Interviewer: How does a small helical protein grip a site where greasy and aromatic side chains lie among exposed backbone groups and charges of both signs? The target is a thioredoxin domain-containing protein from Sphingomonas, and the design is an 82-residue minibinder.

Target sequence: MPGGHDHGAVAPGIAQLGGAFAFSDTVGRTIAQADFRGRWTLLFFGYSRCRASCPIAIPKMVRTADLLRQSGVAARAMFVDIDVPPLGVMRFRRPGAAAAMAGHSGHAHGHGELDRVAAMRALAKAYDGKLIVATGTRAQLSAATRAFAVAREHIPPRPGELGHSINHSSLIYFLAPDTRVAGYAMHDQSVADIERTLRQLARMT

Starting binder: MTRSVKARIVMKLEKFVGRRSPKVSPEFFQEFFSLKAGFFNSDDFSEELLEELLKDVRALVDRAKGIDKEAFERLEREVRRH

Predicted complex (target, then binder):
Amino acid sequence: MPGGHDHGAVAPGIAQLGGAFAFSDTVGRTIAQADFRGRWTLLFFGYSRCRASCPIAIPKMVRTADLLRQSGVAARAMFVDIDVPPLGVMRFRRPGAAAAMAGHSGHAHGHGELDRVAAMRALAKAYDGKLIVATGTRAQLSAATRAFAVAREHIPPRPGELGHSINHSSLIYFLAPDTRVAGYAMHDQSVADIERTLRQLARMT
Amino acid sequence: MTRSVKARIVMKLEKFVGRRSPKVSPEFFQEFFSLKAGFFNSDDFSEELLEELLKDVRALVDRAKGIDKEAFERLEREVRRH
Repeated sequence: MPGGHDHGAVAPGIAQLGGAFAFSDTVGRTIAQADFRGRWTLLFFGYSRCRASCPIAIPKMVRTADLLRQSGVAARAMFVDIDVPPLGVMRFRRPGAAAAMAGHSGHAHGHGELDRVAAMRALAKAYDGKLIVATGTRAQLSAATRAFAVAREHIPPRPGELGHSINHSSLIYFLAPDTRVAGYAMHDQSVADIERTLRQLARMT
Repeated sequence: MTRSVKARIVMKLEKFVGRRSPKVSPEFFQEFFSLKAGFFNSDDFSEELLEELLKDVRALVDRAKGIDKEAFERLEREVRRH
């Protein structure tokens, strides 16, 4: 096999074109590819301080997964923060006066890692266990973005502005119960359309 | 081209397809995902690879009844100007 770069896996599925993947949860535990077996996962890649597509995608994923479960389809929602290395080594510090004073992601100096940890935990808490919030080591996130073909572009702040952003694919990925990426929906589609798209893909698998 | 340019191209194609998701078949959608994954994950940054991608996506668009071919042609021109 010369030039295997553009040769997807000979095997069966779209996701195998990019290889294996794993993530780290907010306490540093590995979420391996095998842990996705047996249910659909609606998966969005973003960053926890994102003010654009993440606030739109996440509620729709959670609602869609809930509707699917109500109808007997095993499904869950997952958000992966691709901005920085995993938070598993970050000990919970005192709830910082800076974090309490900051209030949102527009605050950039000296506290970026703590703000990220706080944002991820706040996100998980806001959805009361209905959203898996994960990240990964640099190696894990590199492998995952290849496996899902996540397009992303870092956008540096303008002079005088706080923080940076990541321009990335605004896709809700559908990870099938056999752990393949079966397809996707756009983050701004209606819950009804997202559910319909997943059900169409499920009939093909 | 650069990785950043590849990302912008992929995001434009994803948006085009995603806005038409209720109108396209699941087969179209899966074929498109395979094409974008092959393009984005490739270590080939040549304009030739971009033209291969556009040719293959155009073939999908041409087979998909009800997709505005002029809209895709405009997207192709935009993408080529990266």

Designer: It has to cover nonpolar surface while finding partners for the polar groups it buries. All structures and binding changes here are computed, and none is confirmed by measurement. Each trial is compared with the parent, the best design so far.

Interviewer: Take Q30M+N41D, on the binder's second helix. Q30 rests on target I14 and hydrogen-bonds to the A182 backbone, while N41 touches target R146 and bonds to its backbone. Is the predicted effect on affinity positive, negative, or null?

Designer: About null, so the parent stays. Neither new residue holds a steady contact, which suggests that the original hydrogen bonds contribute little.

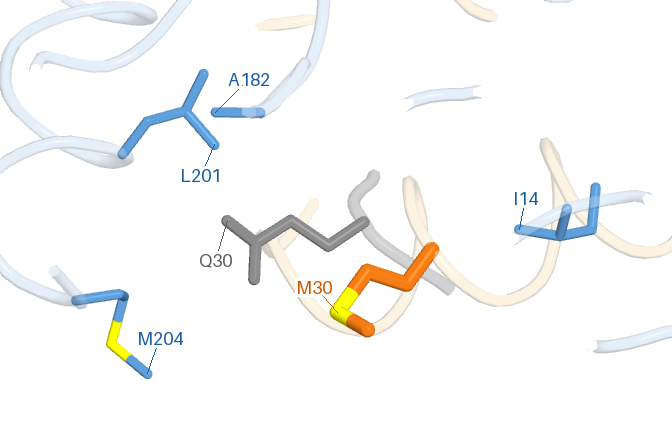
Q30M near target I14 and A182, with the old side chain gray, the new one orange and target residues blue. Here and below, any dashes link polar atoms that lie close in one sampled model; the discussion ignores those that don't recur across predictions.

Interviewer: Binder F33, also on helix 2, sits among target I14, F148, Y173, V181 and Y184. How do you rate F33D?

Designer: Very harmful, by prediction. No reliable binding position emerges. Aspartate probably fails because it removes the ring from a hydrophobic patch and brings a charge that is costly to take out of water.

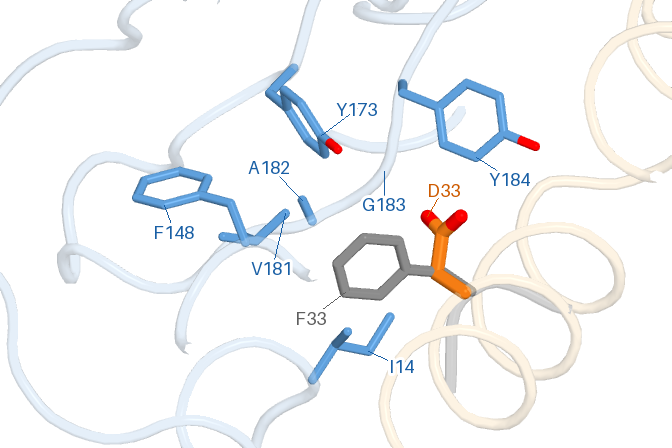
F33D laid onto the parent's pose, among target I14, F148, Y173, V181 and Y184.

Interviewer: On helix 1, G18 grazes target M186 and Q189. On helix 2, F29 lies against target Y184 and T197. What consequence is expected from G18N+F29Y?

Designer: Predicted binding becomes weaker. N18 reaches target Y184 and M186, while Y29 keeps Y184 but loses T197. Added polar groups may fit poorly here, though neither substitution can be blamed separately.

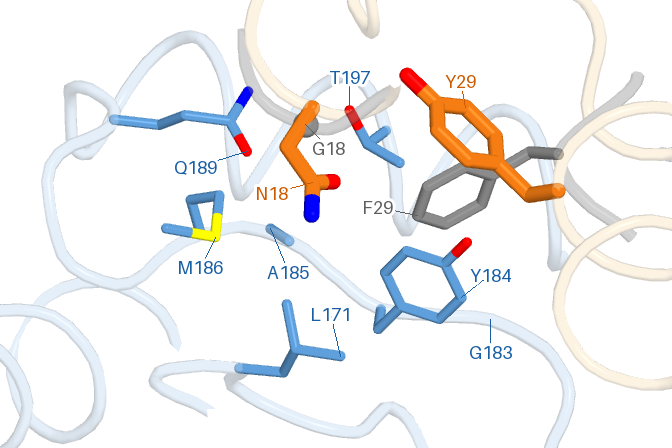
G18N+F29Y beside target Y184, M186, Q189 and T197.

Interviewer: N41H replaces the binder amide that bonds to the backbone of target R146. Is it predicted to gain affinity?

Designer: No, computed affinity is essentially unchanged. Histidine still leans on R146 without the hydrogen bond, again suggesting that this bond is dispensable.

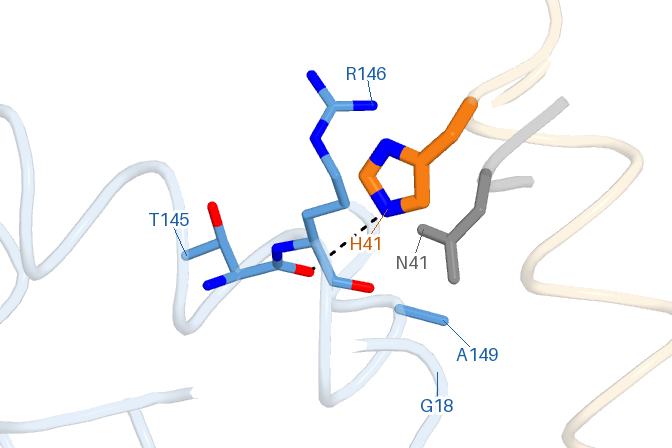
N41H beside target T145, R146 and A149.

Interviewer: Q30T shortens the side chain that reaches target I14 and the A182 backbone. What is the predicted consequence?

Designer: None. Threonine only brushes I14. With methionine also tolerated, binder position 30 seems to bear little load in this parent.

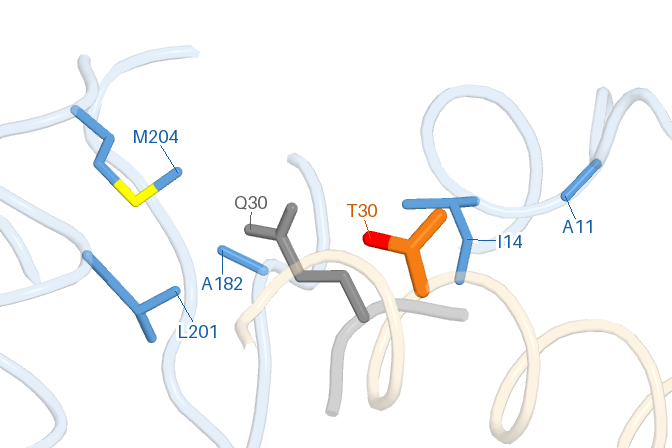
Q30T near target I14 and A182.

Interviewer: A37, on helix 2, makes glancing contact with target L17 and A149. Is A37E worth it?

Designer: Not for binding, where no change is expected. Glutamate finds no lasting partner, and binder F33 loses touch with target I14. The new charge can probably stay in water.

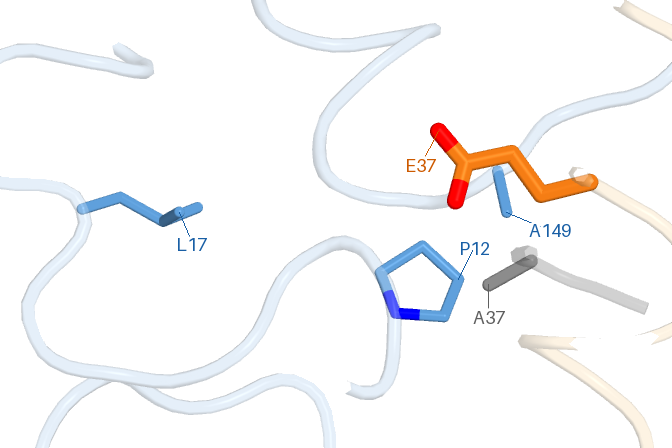
A37E near target P12, L17 and A149.

Interviewer: K36, next door, hydrogen-bonds to the backbone of target A149. Is the computed effect of K36L positive, negative, or null?

Designer: Strongly negative in the prediction, with no dependable placement of the binder. Lysine's long, flexible chain carries an amino group to a backbone carbonyl. Leucine cannot make that bond, and its branched shape may also fit badly.

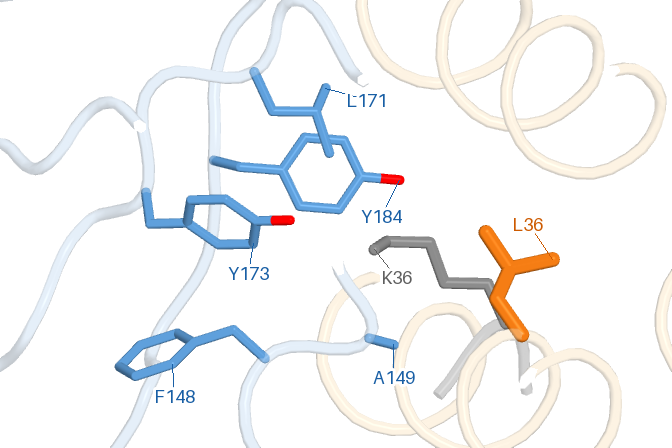
K36L among target F148, A149, L171, Y173 and Y184.

Interviewer: P22, at the end of helix 1, touches target D193. Rate P22F as a modification.

Designer: Beneficial, the predictions say, and it becomes the parent. F22 lies against target D193 and R196, and its backbone bonds to T197, although binder F33 loses target I14. The ring probably helps by covering more of the target helix, and removing proline may let the backbone adjust.

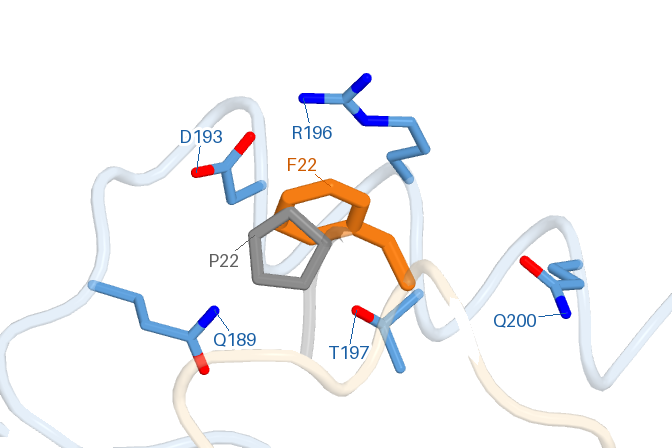
P22F beside target D193, R196 and T197.

Interviewer: What does F22G do, taking that ring away from target D193 and R196?

Designer: Modelled binding becomes weaker, so F22 stays. Glycine makes no stable contact, and the hydrogen bonds from binder G18 to target Q189 and binder S21 to target T197 disappear. This suggests that the ring itself matters, beyond the removal of proline.

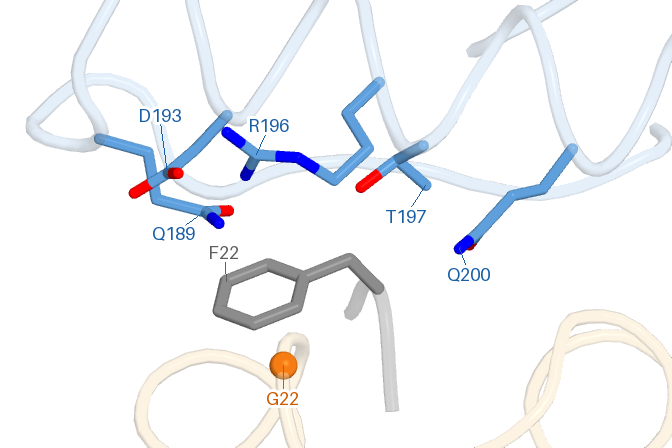
F22G near target Q189, D193, R196 and T197.

Interviewer: In this parent, the G18 backbone bonds to target Q189. Is G18W expected to be a gain-of-affinity substitution?

Designer: No, it sharply reduces predicted affinity, and the binder has no clear docking position. Glycine probably lets helix 1 approach the target closely, leaving no room for tryptophan. That also fits the decline of the earlier pair containing G18N.

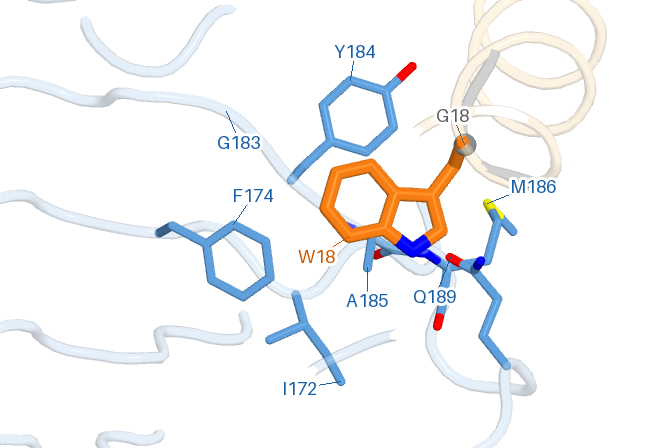
G18W laid onto the parent's pose, near target Y184, M186 and Q189.

Interviewer: E14, on helix 1, bonds to target S169, touches L171 and has a backbone hydrogen bond to Y184. Binder K36 bonds to target A149. Give me a verdict on the prediction on E14L+K36M.

Designer: Decline. L14 keeps target L171 and Y184 but loses S169, and M36 has no steady partner. The binder shifts, giving up packing at target E153, A151 and H168. The lost polar bonds may help hold it in register, but their effects are not separated here.

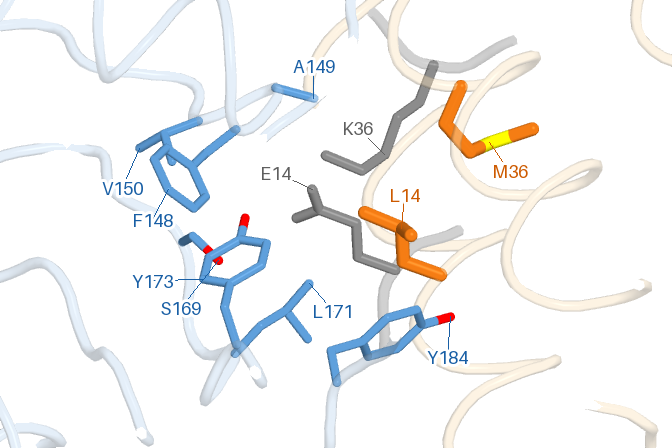
E14L+K36M among target A149, S169, L171 and Y184.

Interviewer: R3, early in helix 1, has no lasting target contact. Is reversing its charge with R3E worthwhile?

Designer: Not for binding, which is predicted to stay about level. E3 is equally unengaged, though binder N41 regains contact with target R146. Position 3 probably lies too far out for its charge to matter.

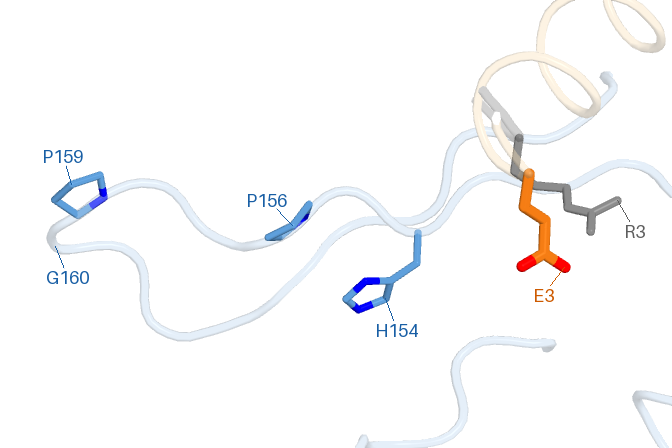
R3E with target H154, P156, P159 and G160.

Interviewer: E14Q+F22G changes both the glutamate bonded to target S169 and the ring on target D193 and R196. Is the predicted effect positive, negative, or null?

Designer: Negative, with a large computed loss. Q14 keeps target L171 and Y184 but not S169, and G22 only skims the surface. The binder moves, breaking the salt bridge from its R8 to target E153. F22G alone does less damage, so the charge at position 14 probably contributes.

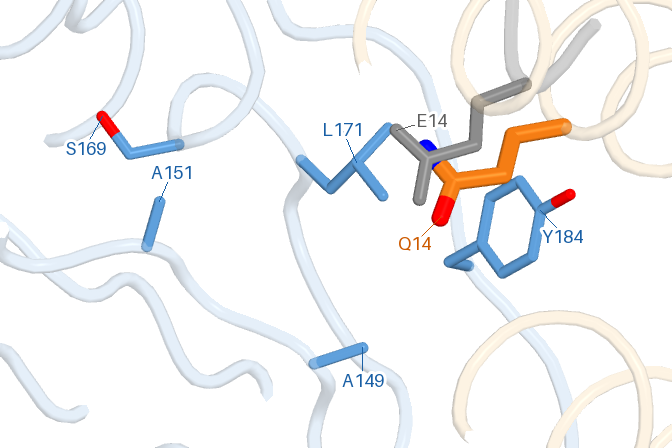
E14Q beside target S169, L171 and Y184.

Interviewer: Late in helix 2, the parent's F40 rests on target A151, and its N41 now only grazes target R146. How does F40L+N41Y rate?

Designer: Beneficial by prediction, and both substitutions join P22F in the parent. Leucine retains target A151, while tyrosine covers target R146 and A149 and bonds to the T145 backbone. Tyrosine's reach may offer what aspartate and histidine do not, but the gain belongs to the pair.

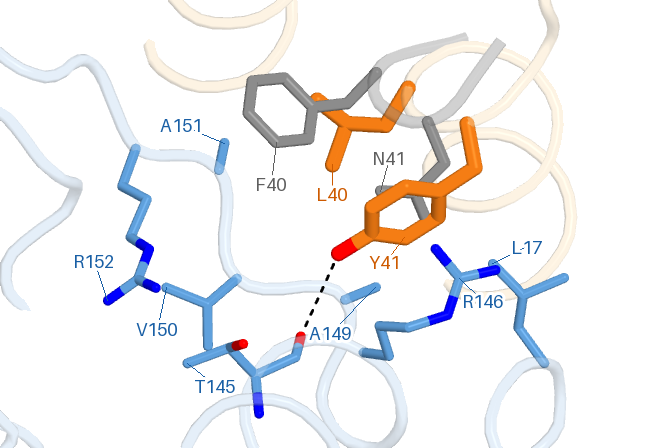
F40L+N41Y beside target T145, R146, A149 and A151.

Interviewer: S21, on helix 1, now touches target A185 and bonds to Q189 and T197. Binder F29 sits on target G183, Y184 and L201. What follows from S21Q+F29M?

Designer: Predicted binding becomes stronger, and this pair is carried forward too. Q21 keeps the bond to target Q189, rests on T197 and adds a backbone bond to Q200. M29 covers the same residues as the ring. Binder P26 and E27 engage target R203, the latter through a salt bridge, while some contacts go, including the bond from binder F22 to target T197. Together, the flexible side chains may let the helices settle better.

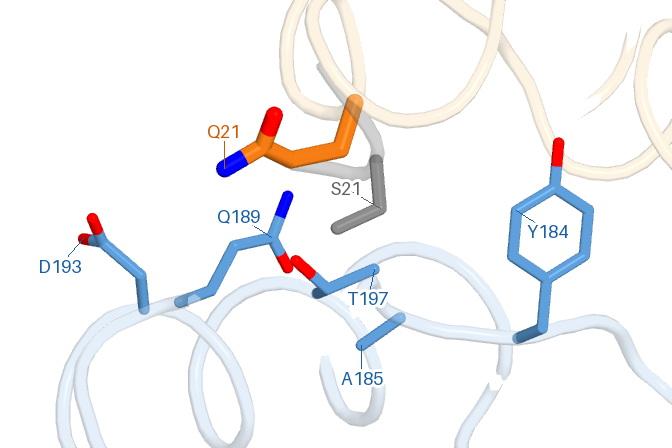
S21Q near target Y184, A185, Q189 and T197.

Interviewer: Q21E+D56T alters that glutamine at target Q189, T197 and Q200, plus a helix 3 residue with no steady contact. Is a gain in affinity predicted?

Designer: No, computed affinity falls steeply. Neither new residue holds the target, and the binder shifts, losing the bond from its G18 to target Q189 and the salt bridge from its R19 to target D188. A negative charge near target D193 is the likelier cause, though D56T is not excluded.

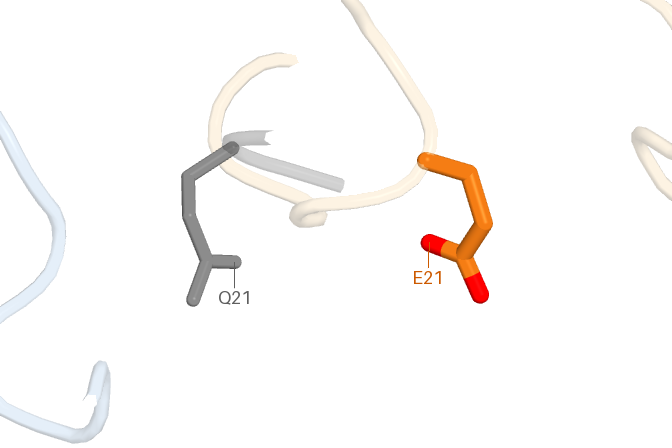
Q21E with the old binder laid onto the new pose, and no target residue close enough to draw.

Interviewer: On helix 1, A7 lightly touches target A151 and R152, and R8 forms a salt bridge with target E153. What is your prediction for A7F+R8M?

Designer: Decline, and a large one. F7 reaches target A151 and H168, but M8 has no stable partner. The binder is displaced, with its V10 and M11 leaving target A151. Added bulk, the lost charge pair, or both could be responsible.

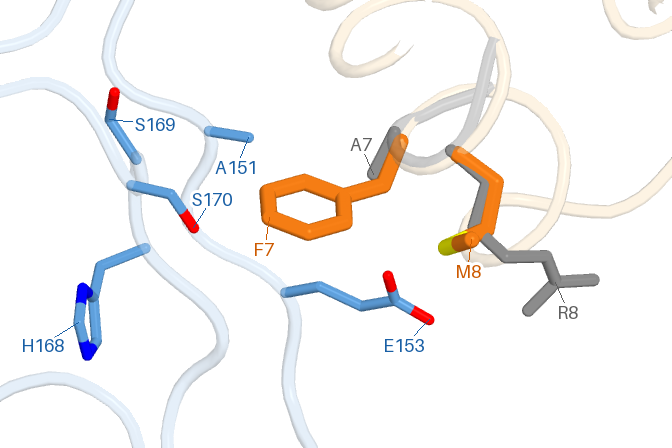
A7F+R8M with the old binder laid onto the new pose, near target A151, E153 and H168.

Interviewer: S34, on helix 2, just brushes target I14 and L17. Is S34T worth making?

Designer: Probably not, as binding is predicted to fall a long way. T34 settles against target L17, and binder Q21 and L40 gain contacts. However, binder E27 loses its salt bridge to target R203, and binder Q30 its bond to the target V181 backbone. Threonine's branching may strain the helix, but the contacts do not explain so large a loss.

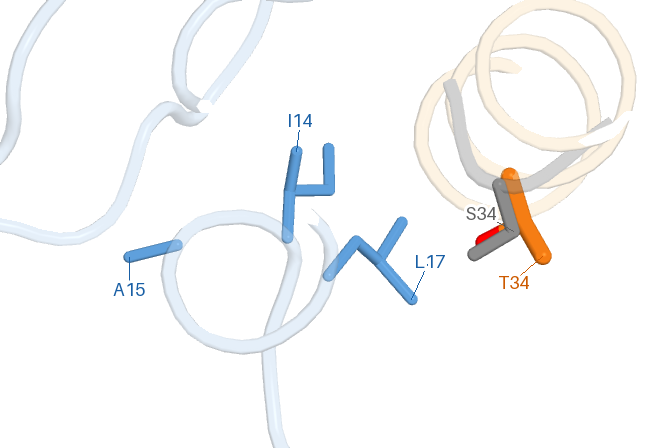
S34T beside target I14, A15 and L17.

Interviewer: Which design comes out best overall?

Designer: The one carrying S21Q+P22F+F29M+F40L+N41Y, which is predicted to bind far better than the start, with a confidently modelled interface.

Final binder: MTRSVKARIVMKLEKFVGRRQFKVSPEFMQEFFSLKAGFLYSDDFSEELLEELLKDVRALVDRAKGIDKEAFERLEREVRRH

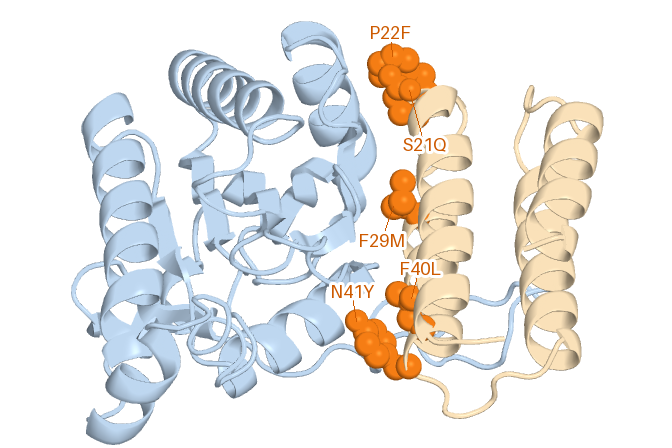
The final complex, with the target pale blue, the binder pale orange and side chains that differ from the start as orange spheres.

Interviewer: So what does this target want from a binder?

Designer: The predictions favor a hydrophobic center, with binder F33 against target Y173, V181 and Y184, and a nonpolar residue such as M29 alongside. Around it they favor polar partners: binder K36 for the target A149 backbone and, judging from paired substitutions, E14 for target S169, R8 for target E153 and neutral Q21 for target Q189. At the edges they favor rings, with F22 over target D193 and R196, and Y41, accompanied by L40, over target R146.

Binder positions 3, 30 and 37 appear tolerant of the changes tried. The predictions argue against a charge at 33, leucine at 36, bulk at 18, glycine at 22 and threonine at 34, and against gaining a local contact at the cost of moving helix 1 off its polar partners.